Side-chain swaps in a minibinder against a cupin domain-containing protein

The target is a cupin domain-containing protein from Neobacillus cucumis.

Target sequence: MLLPIKIIYHTSNERDFVPKHWHDSIEISYVLSGKIDKINVEGIEFSPEKGDIVLINSNAIHYFWLDQSESRKAVTILIPHDLIKTNYPDI

Starting binder, an 86-residue minibinder: GWFLYIKIDEGNGKGTIKPEGVKASEETLQEVAEAAAEFAKAFEKAEEEVEEEEEEEEEEFKEILKLAIEEAIEKVIKALKKLLSS

This is the structural model for those sequences.
């Protein structure tokens, strides 16, 4: 059965700004090349680089800034919180 | 909320994990980091295979990619369940 996850790419040809927000899904951010120029999660700022992974819990407030770059490729995977609840046999 | 920053060091293949807002055993945090690293490898392999097929539409590309990484994502979910149960 196909997992109901969402995949979002962030390519190097565009400047992008994802405004401050939160959601019920858990987020995996993975940098395949380049970097994420700025990410802010719950008030803490950093710049993930190639190979870095950021796991953001549901309802954590975050935003990120992607400056124009020739080499950046990053992906966001959104995992619905219900998948964790449904596949949670110990609770 | 909380988040985990997993910085992968190229030299040893294992990453440094920086938890924020969550308390968990070092063992549990390492399981999450290992699952995340395995996901990263599976994602790159799956993306390379999909590019070789020259996908014509973005939605079909993402569907094939989802199938290719499904097992790795399930391992991440399993590790996250341990994290949330502590």
């Amino acid at each position: 059965m196909l997992l109901p996850i969402k995949i979002i790419y962030h390519t190097s040809n565009e400047r992008d700004f994802v405004p401050k927000h939160w959601h019920d899904s858990i987020e995996i951010s993975y940098v395949l090349s380049g970097k994420i120029d700025k990410i802010n999660v719950e008030g803490i700022e950093f710049s993930p680089e190639k190979g870095d992974i950021v796991l953001i819990n549901s309802n954590a407030i975050h935003y990120f800034w992607l400056d124009q770059s020739e080499s950046r490729k990053a992906v966001t995977i959104l995992i619905p919180h219900d998948l964790i609840k449904t596949n949670y046999p110990d609770i | 909320g909380w988040f985990l920053y997993i910085k992968i060091d190229e030299g040893n293949g294992k990453g440094t994990i920086k938890p924020e807002g969550v308390k968990a055993s070092e063992e549990t945090l390492q399981e999450v980091a290992e699952a995340a690293a395995e996901f990263a490898k599976a994602f790159e392999k799956a993306e390379e295979e999909v590019e070789e097929e020259e996908e014509e539409e973005e939605e079909e590309f993402k569907e094939i990619l989802k199938l290719a990484i499904e097992e790795a994502i399930e391992k991440v979910i399993k590790a996250l369940k341990k994290l949330l149960s502590s």

All structures here are predicted, and every outcome is computed from the modelled interface rather than measured.

The first design applies L4V + K7M + I77A to the starting binder, the initial reference. Binder Leu4 pairs its backbone with target Leu55, binder Lys7 forms a salt bridge with target Asp52, and binder Ile77 rests on target Ile79, Leu83 and Ile84. The design scores far below the reference. No reliable binding arrangement is predicted, so new contacts cannot be read. Losing a charge pair and hydrophobic bulk together may be responsible.

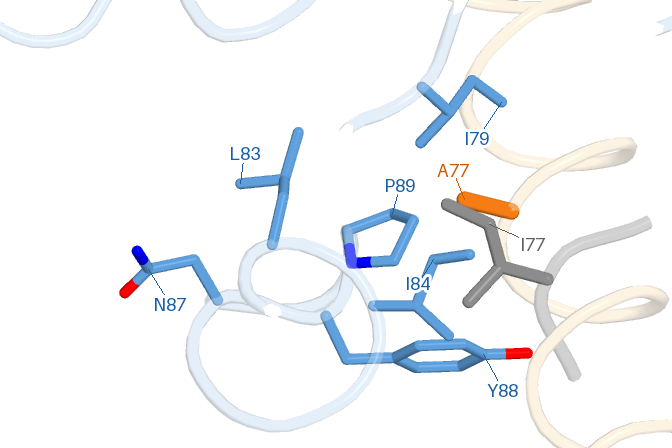
I77A beside target Ile79, Leu83 and Ile84, with the old side chain gray, the new one orange and target residues blue. Each close-up shows one of several predicted models, with close polar atoms joined by dashes; some don't hold up in repeat predictions, and the text doesn't count them.

Design 2 combines L4V + L67M + E74W, where the old binder residues touch target Leu55, Leu2 and Leu3, respectively. It ranks about level with the reference, which is retained. Binder Met67 and Trp74 keep the same partners, and Val4 keeps the backbone hydrogen bond while giving up its packing. L4V alone therefore seems unlikely to explain the first result.

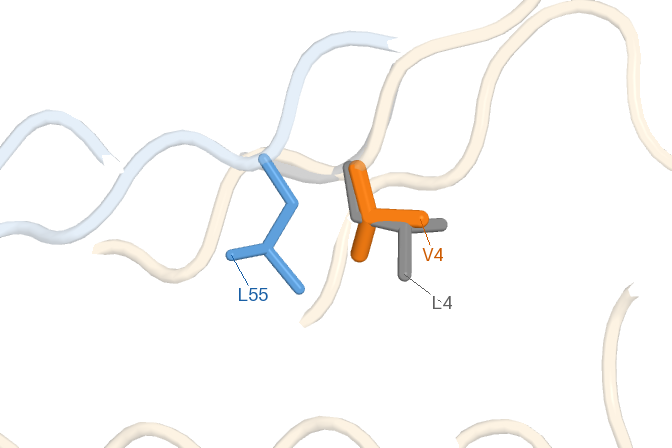
L4V next to target Leu55.

Design 3 carries F3I + V32F + A40I. Binder Phe3 lies against target Val41, Ile44, Phe46 and Ile56, while binder Val32 grazes target Leu55 and binder Ala40 meets target Tyr30. Predicted binding is much weaker. Binder Phe32 now packs against target Leu55 and binder Ile40 adds target Ile53, but binder Ile3 no longer reaches target Ile56. The smaller residue may underfill its patch, or the larger ones may crowd the fit.

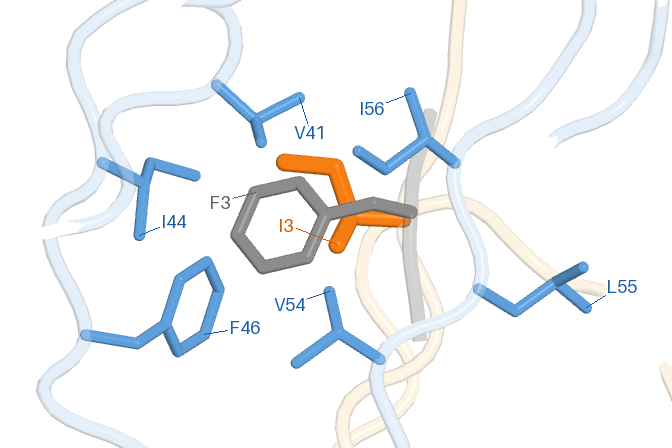
F3I with target Val41, Ile44, Phe46 and Ile56.

In design 4, the swaps are F43W + I77L + K81D. Binder Phe43 covers target Tyr9, Tyr30, Leu32 and Val75. On the binder's second helix, Ile77 touches target Ile79, Leu83 and Ile84, and Lys81 touches target Ile84 and Tyr88. The design ranks lower. Binder Trp43 extends to target Ile7 and Ile77, but binder Leu77 loses target Leu83 and binder Asp81 loses target Ile84. Thinner coverage of that target helix may outweigh the larger ring's reach.

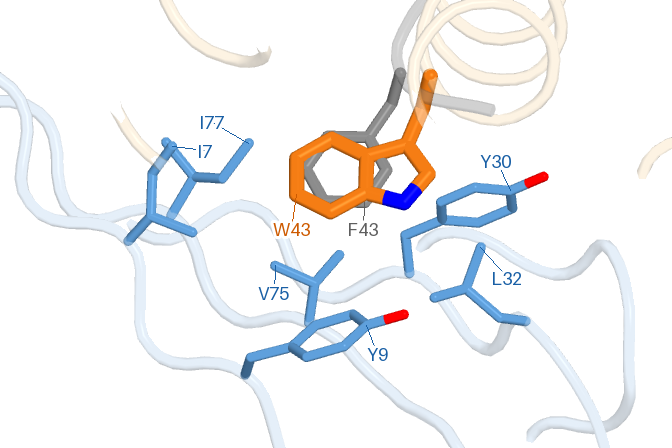
F43W among target Ile7, Tyr9, Tyr30, Leu32, Val75 and Ile77.

Design 5 introduces E74K + K81R, replacing a binder glutamate against target Leu3 and a binder lysine against target Ile84 and Tyr88. It scores above the reference and takes its place. Both new side chains reach target Ile91, and binder Arg81 hydrogen-bonds to the backbone of target Leu83, Ile84 and Ile91. Arginine's guanidinium group can donate to several carbonyls at once, which plausibly helps, although the two swaps are not separated.

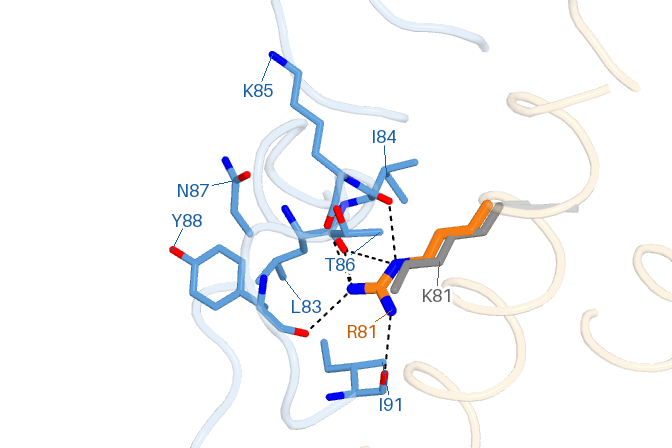
K81R near target Leu83, Ile84, Tyr88 and Ile91.

Design 6 makes the single swap L84Y, at a binder leucine that only brushes target Ile84. It is predicted to bind more tightly and becomes the reference. Binder Tyr84 packs against target Ile26, His81 and Ile84 and hydrogen-bonds to target Asn57 and His81. Tyrosine appears to suit this mixed site, its ring filling hydrophobic space while its hydroxyl finds polar partners.

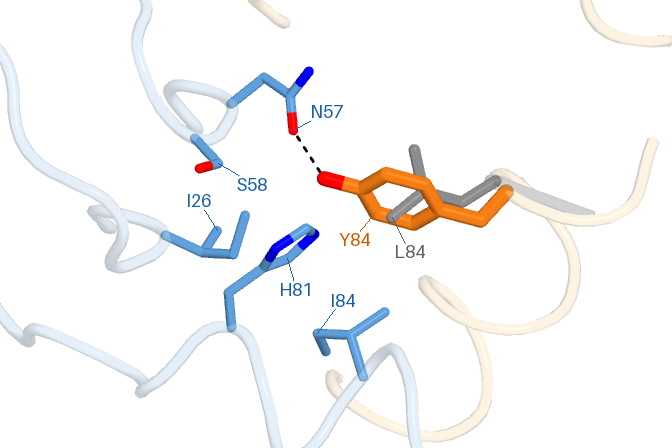
L84Y with target Ile26, Asn57, His81 and Ile84.

Design 7 tests Y5T + K62I + K66Y. Binder Tyr5 contacts target Phe46, Pro48, Asp52 and Val54. Binder Lys62 and Lys66 hydrogen-bond to the backbone of target Ile7 and Ile5, respectively, and the latter lysine packs against both. The design ranks higher, and all three swaps carry forward. Binder Thr5 keeps only target Phe46, binder Ile62 meets target Ile7, and binder Tyr66 spreads over target Leu2, Leu3, Ile5 and Ile7, hydrogen-bonding to the Leu3 backbone. This greasy N-terminal stretch probably prefers hydrophobic partners to lysines.

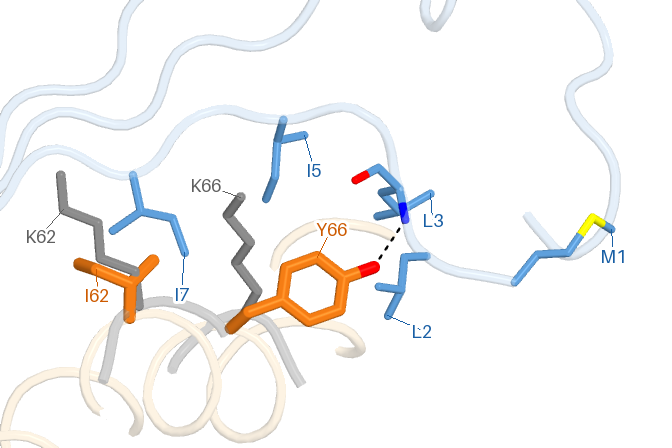
K66Y and K62I along target Leu2, Leu3, Ile5 and Ile7.

For design 8, the swaps are A40Q + E47I + K78I. Binder Ala40 touches target Tyr30 and Ile53, and binder Lys78 touches target Ile91. Binder Glu47 packs against target Tyr9 and Leu32, with a hydrogen bond to Tyr9 and a salt bridge to target Lys73. The result scores below the reference. Binder Ile47 and Ile78 retain the packing, but the glutamate's polar bonds disappear. Binder Gln40 trades target Ile53 for a hydrogen bond to the target Gly51 backbone. A longer, polar side chain may fit poorly there, though the cause is not isolated.

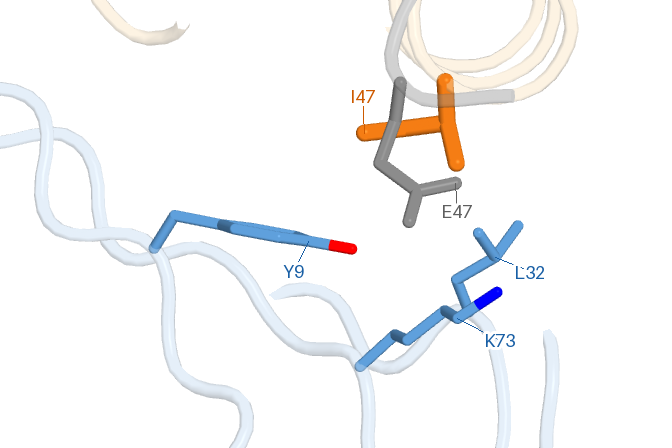
E47I beside target Tyr9, Leu32 and Lys73.

Design 9 contains only E70P, at a binder glutamate in marginal contact with target Met1 and Leu3. It ranks far lower. Binder Pro70 still skims target Leu3, while the more distant binder Glu47 loses target Tyr9 and Leu32. Proline lacks the amide hydrogen that a helix needs, so distortion of the binder's second helix is a likelier cause than any local contact.

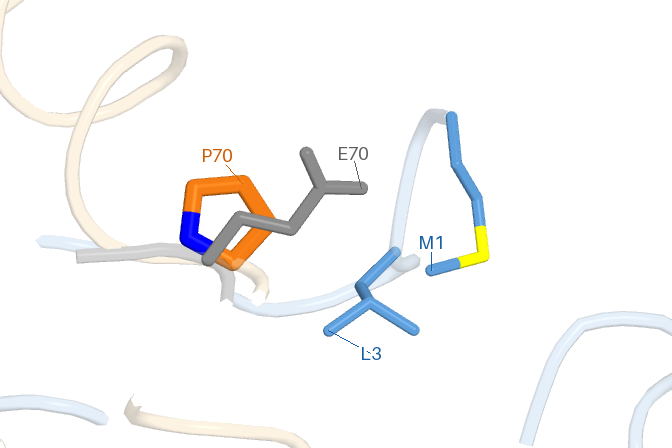
E70P near target Met1 and Leu3.

Design 10 brings together A40L + Y66M + E70L. Binder Ala40 meets target Tyr30 and Ile53, binder Tyr66 covers the target's N-terminal stretch, and binder Glu70 lies at its edge. Modelled binding is much weaker. Binder Leu70 packs against target Leu3, which binder Met66 no longer reaches. Binder Leu40 loses target Ile53, and neighboring binder Phe39 loses target Ile28. Extra bulk at position 40 may be displacing the binder's first helix.

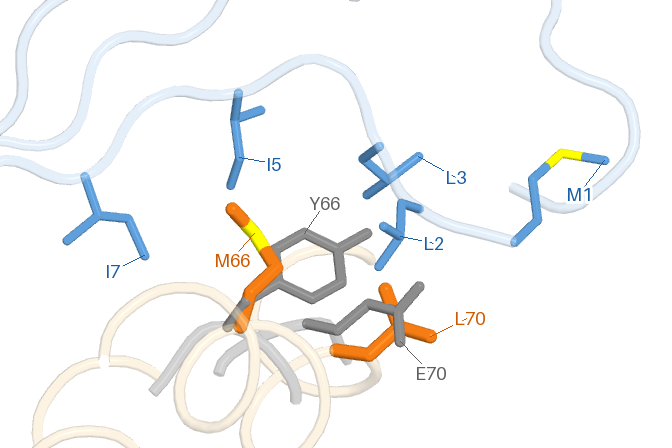
Y66M and E70L with target Leu2, Leu3, Ile5 and Ile7.

Design 11 applies L4G + E51I + K74E. Binder Leu4 packs and pairs with target Leu55, and binder Glu51 forms a salt bridge with target Lys73. Binder Lys74 touches target Leu3 and Ile91 and hydrogen-bonds to the target Asp90 backbone. The design falls far below the reference. Binder Gly4 keeps just the backbone pairing, binder Ile51 cannot form the salt bridge, and binder Glu74 keeps only target Ile91. Glycine may also loosen the strand, and glutamate may be repelled by target Asp90.

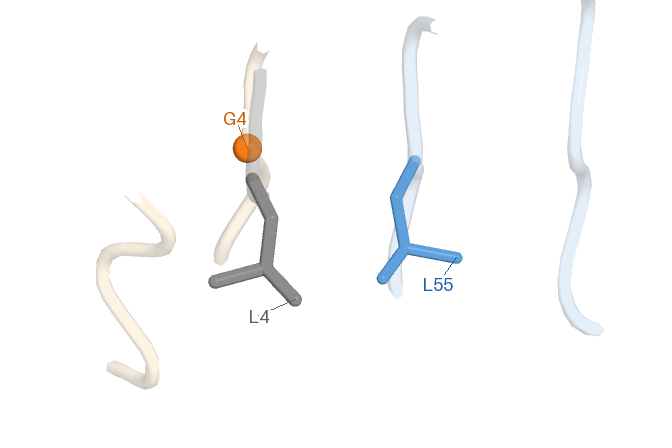
L4G next to target Leu55.

Design 12 uses I8V + E44T + E47V. Binder Ile8 pairs with the target Gly51 backbone and touches target Ile53, while binder Glu44 hydrogen-bonds to target Tyr30 and touches Leu32. Binder Glu47 engages target Tyr9, Leu32 and Lys73. The design scores above the reference and replaces it. Binder Val8 adds packing against target Gly51, binder Thr44 preserves the hydrogen bond, and binder Val47 rests on target Tyr9 and Leu32. Compact side chains may seat more closely here. The salt bridge from position 47 appears dispensable, so its loss alone is unlikely to explain design 8.

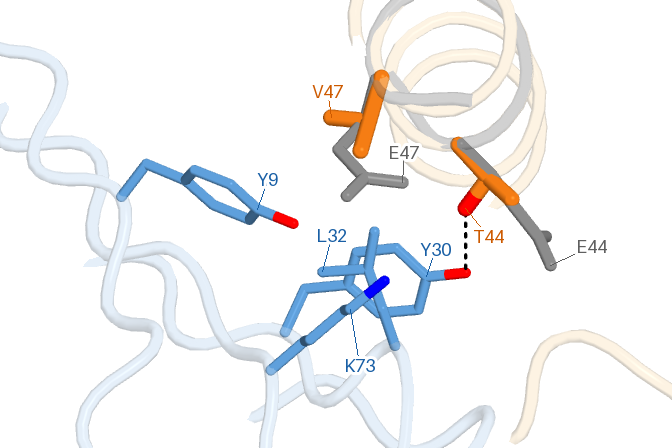
E47V and E44T with target Tyr9, Tyr30, Leu32 and Lys73.

In design 13, I62L alters a binder residue that now only grazes target Ile7. The ranking is essentially unchanged, and the reference stands. Binder Leu62 makes the same faint contact, suggesting that branching matters little at this peripheral position.

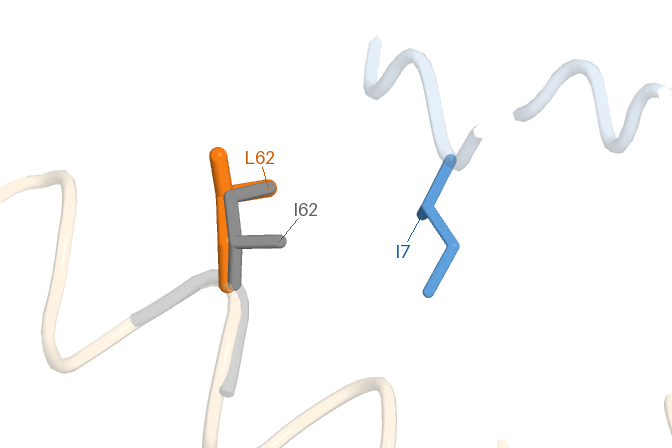
I62L beside target Ile7.

Design 14 makes the swap I77V, where the binder isoleucine touches target Ile79, Leu83, Ile84 and Ile91. It scores on a par with the reference and is not adopted. Binder Val77 loses target Ile79 but holds the others, which apparently suffices.

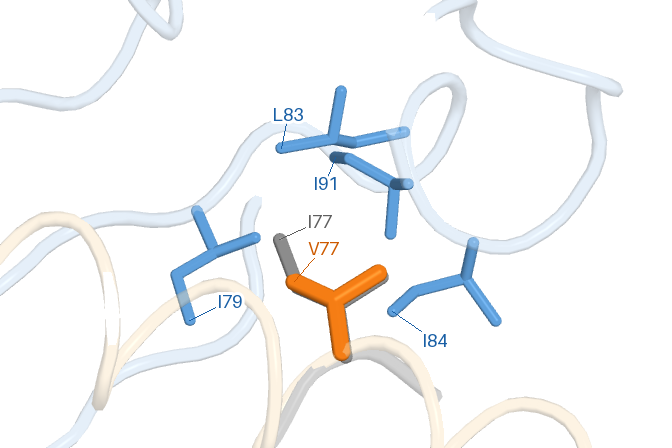
I77V among target Ile79, Leu83, Ile84 and Ile91.

With Y66F, design 15 removes the hydroxyl from a binder ring that covers target Leu2, Leu3, Ile5 and Ile7 and hydrogen-bonds to the Leu3 backbone. Predicted binding is about the same, and tyrosine stays. Binder Phe66 keeps the packing without the hydrogen bond, implying that the bond contributes little.

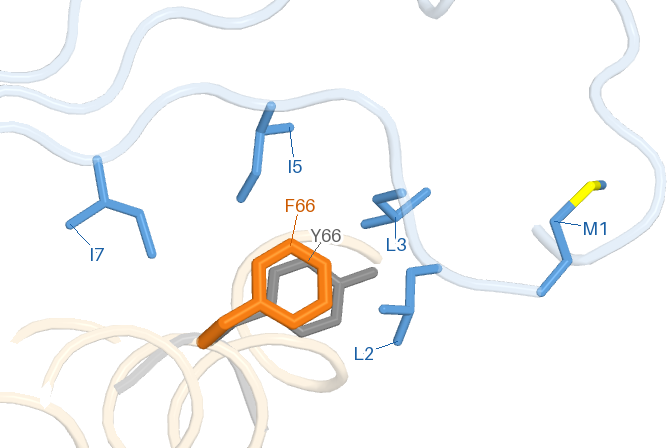
Y66F against target Leu2, Leu3, Ile5 and Ile7.

Design 16 pairs F3W + T44N. Binder Phe3 sits on target Val41, Ile44 and Phe46, and binder Thr44 hydrogen-bonds to target Tyr30. The design ranks lower. Binder Trp3 adds target Glu42 and Ile56, and binder Asn44 keeps the hydrogen bond and gains packing. However, binder Thr5, Val8 and Glu20 lose their packing against target Phe46, Gly51 and Ile44, respectively. The larger ring may push the binder's strands out of place.

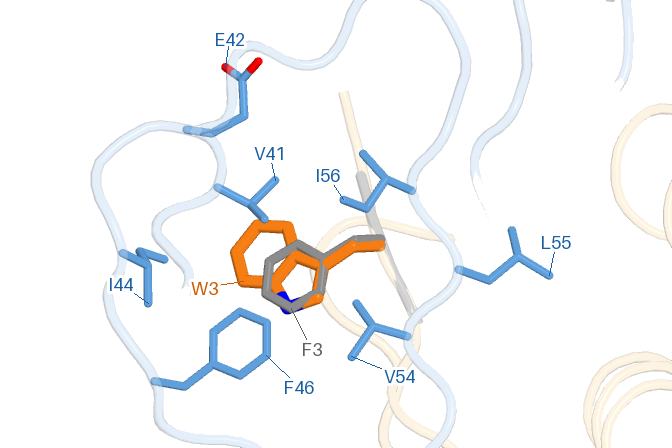
F3W with target Val41, Glu42, Ile44, Phe46 and Ile56.

Design 17 combines F3D + F39L + A40F. Binder Phe3 occupies the same hydrophobic patch, binder Phe39 touches target Ile28, Tyr30 and Ile77, and binder Ala40 meets target Tyr30. It is predicted to bind far more weakly. Binder Asp3 retains only target Val41, and binder Leu39 only target Ile77. Binder Phe40 takes over the neighboring ring's former partners, but binder Thr44 loses its hydrogen bond. Placing a charge against nonpolar side chains is probably costly.

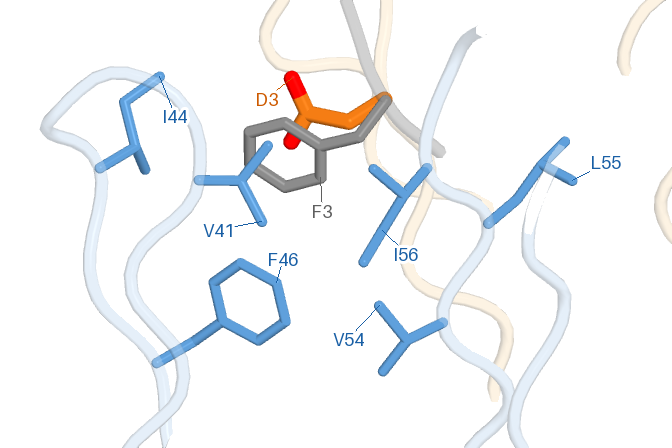
F3D near target Val41, Ile44 and Phe46.

In design 18, Y66I replaces the binder ring that spans target Leu2, Leu3, Ile5 and Ile7. The design scores about level with the reference, which is kept. Binder Ile66 loses target Leu3, while binder Glu63 and Leu67 pick up target Leu2. Hydrophobic character seems to matter more here than an aromatic ring, so Y66M may not be the main problem in design 10.

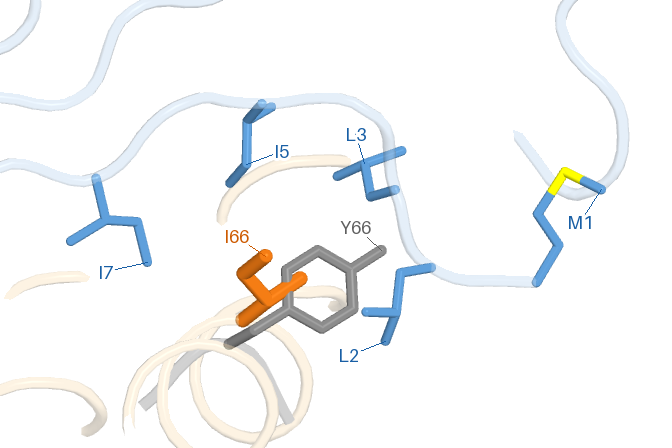
Y66I along target Leu2, Leu3, Ile5 and Ile7.

Design 19 carries G1H + W2Y + F3I. Binder Gly1 skirts target Glu42 and Ala60, binder Trp2 packs against target Leu55 and Asn57 and pairs with the Asn57 backbone, and binder Phe3 covers target Val41, Ile44 and Phe46. The design ranks far lower. Binder His1 finds no stable partner, binder Tyr2 keeps only packing against target Asn57, and binder Ile3 reaches only target Val41. The start of the binder strand appears to lose its anchorage.

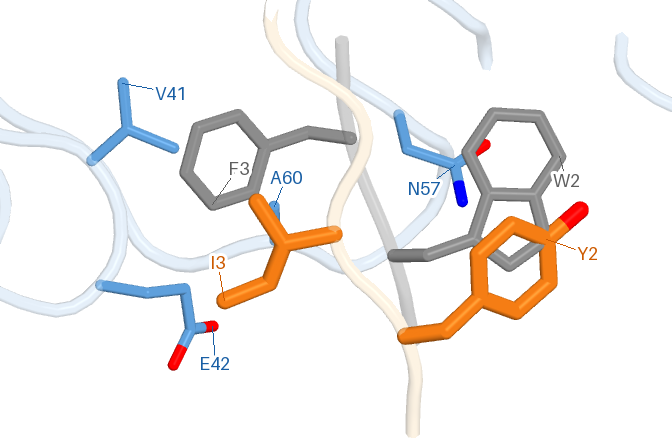
F3I and W2Y near target Val41, Glu42, Asn57 and Ala60, with the old binder laid onto the new pose.

The best design overall is design 12, which ranks far above the starting binder and has a confidently predicted interface. It accumulates Y5T + I8V + E44T + E47V + K62I + K66Y + E74K + K81R + L84Y.

Final sequence: GWFLTIKVDEGNGKGTIKPEGVKASEETLQEVAEAAAEFAKAFTKAVEEVEEEEEEEEEEFIEILYLAIEEAIKKVIKALRKLYSS

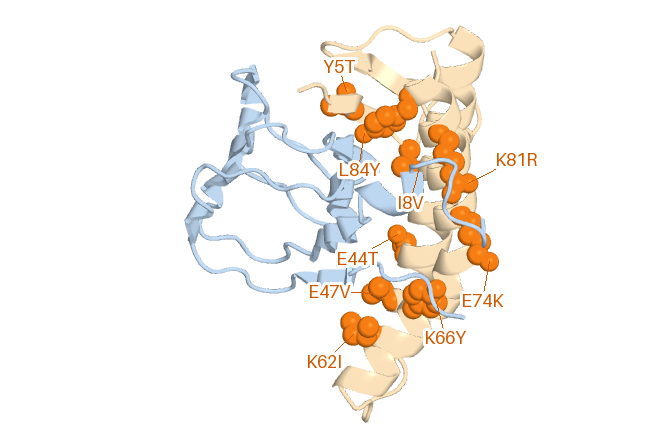
The whole final complex, with the target pale blue, the binder pale orange and side chains that differ from the start as orange spheres.

The predictions favor a binder strand whose positions 2, 4, 6 and 8 pair with the backbone of target Asn57, Leu55, Ile53 and Gly51. Binder Trp2 and Phe3 supply hydrophobic anchors, and binder Lys7 complements target Asp52. On the first helix, they favor aromatic residues at 39 and 43, alanine at 40, and compact Thr44 and Val47 facing target Tyr30, Tyr9 and Leu32, with binder Glu51 opposite target Lys73.

On the second helix, the predictions favor tyrosine, phenylalanine or isoleucine at 66 against the target's N-terminal stretch, isoleucine or valine at 77, and Lys74 with Arg81 near target Ile91. Binder Tyr84, which combines packing with hydrogen bonding, is the only gain traced to a single swap.

Proline at binder position 70 is the clearest thing to avoid. Replacing binder Phe3, enlarging Ala40, and introducing glycine at 4, alanine at 77 or aspartate at 81 also accompany weaker predicted binding, though always alongside other swaps.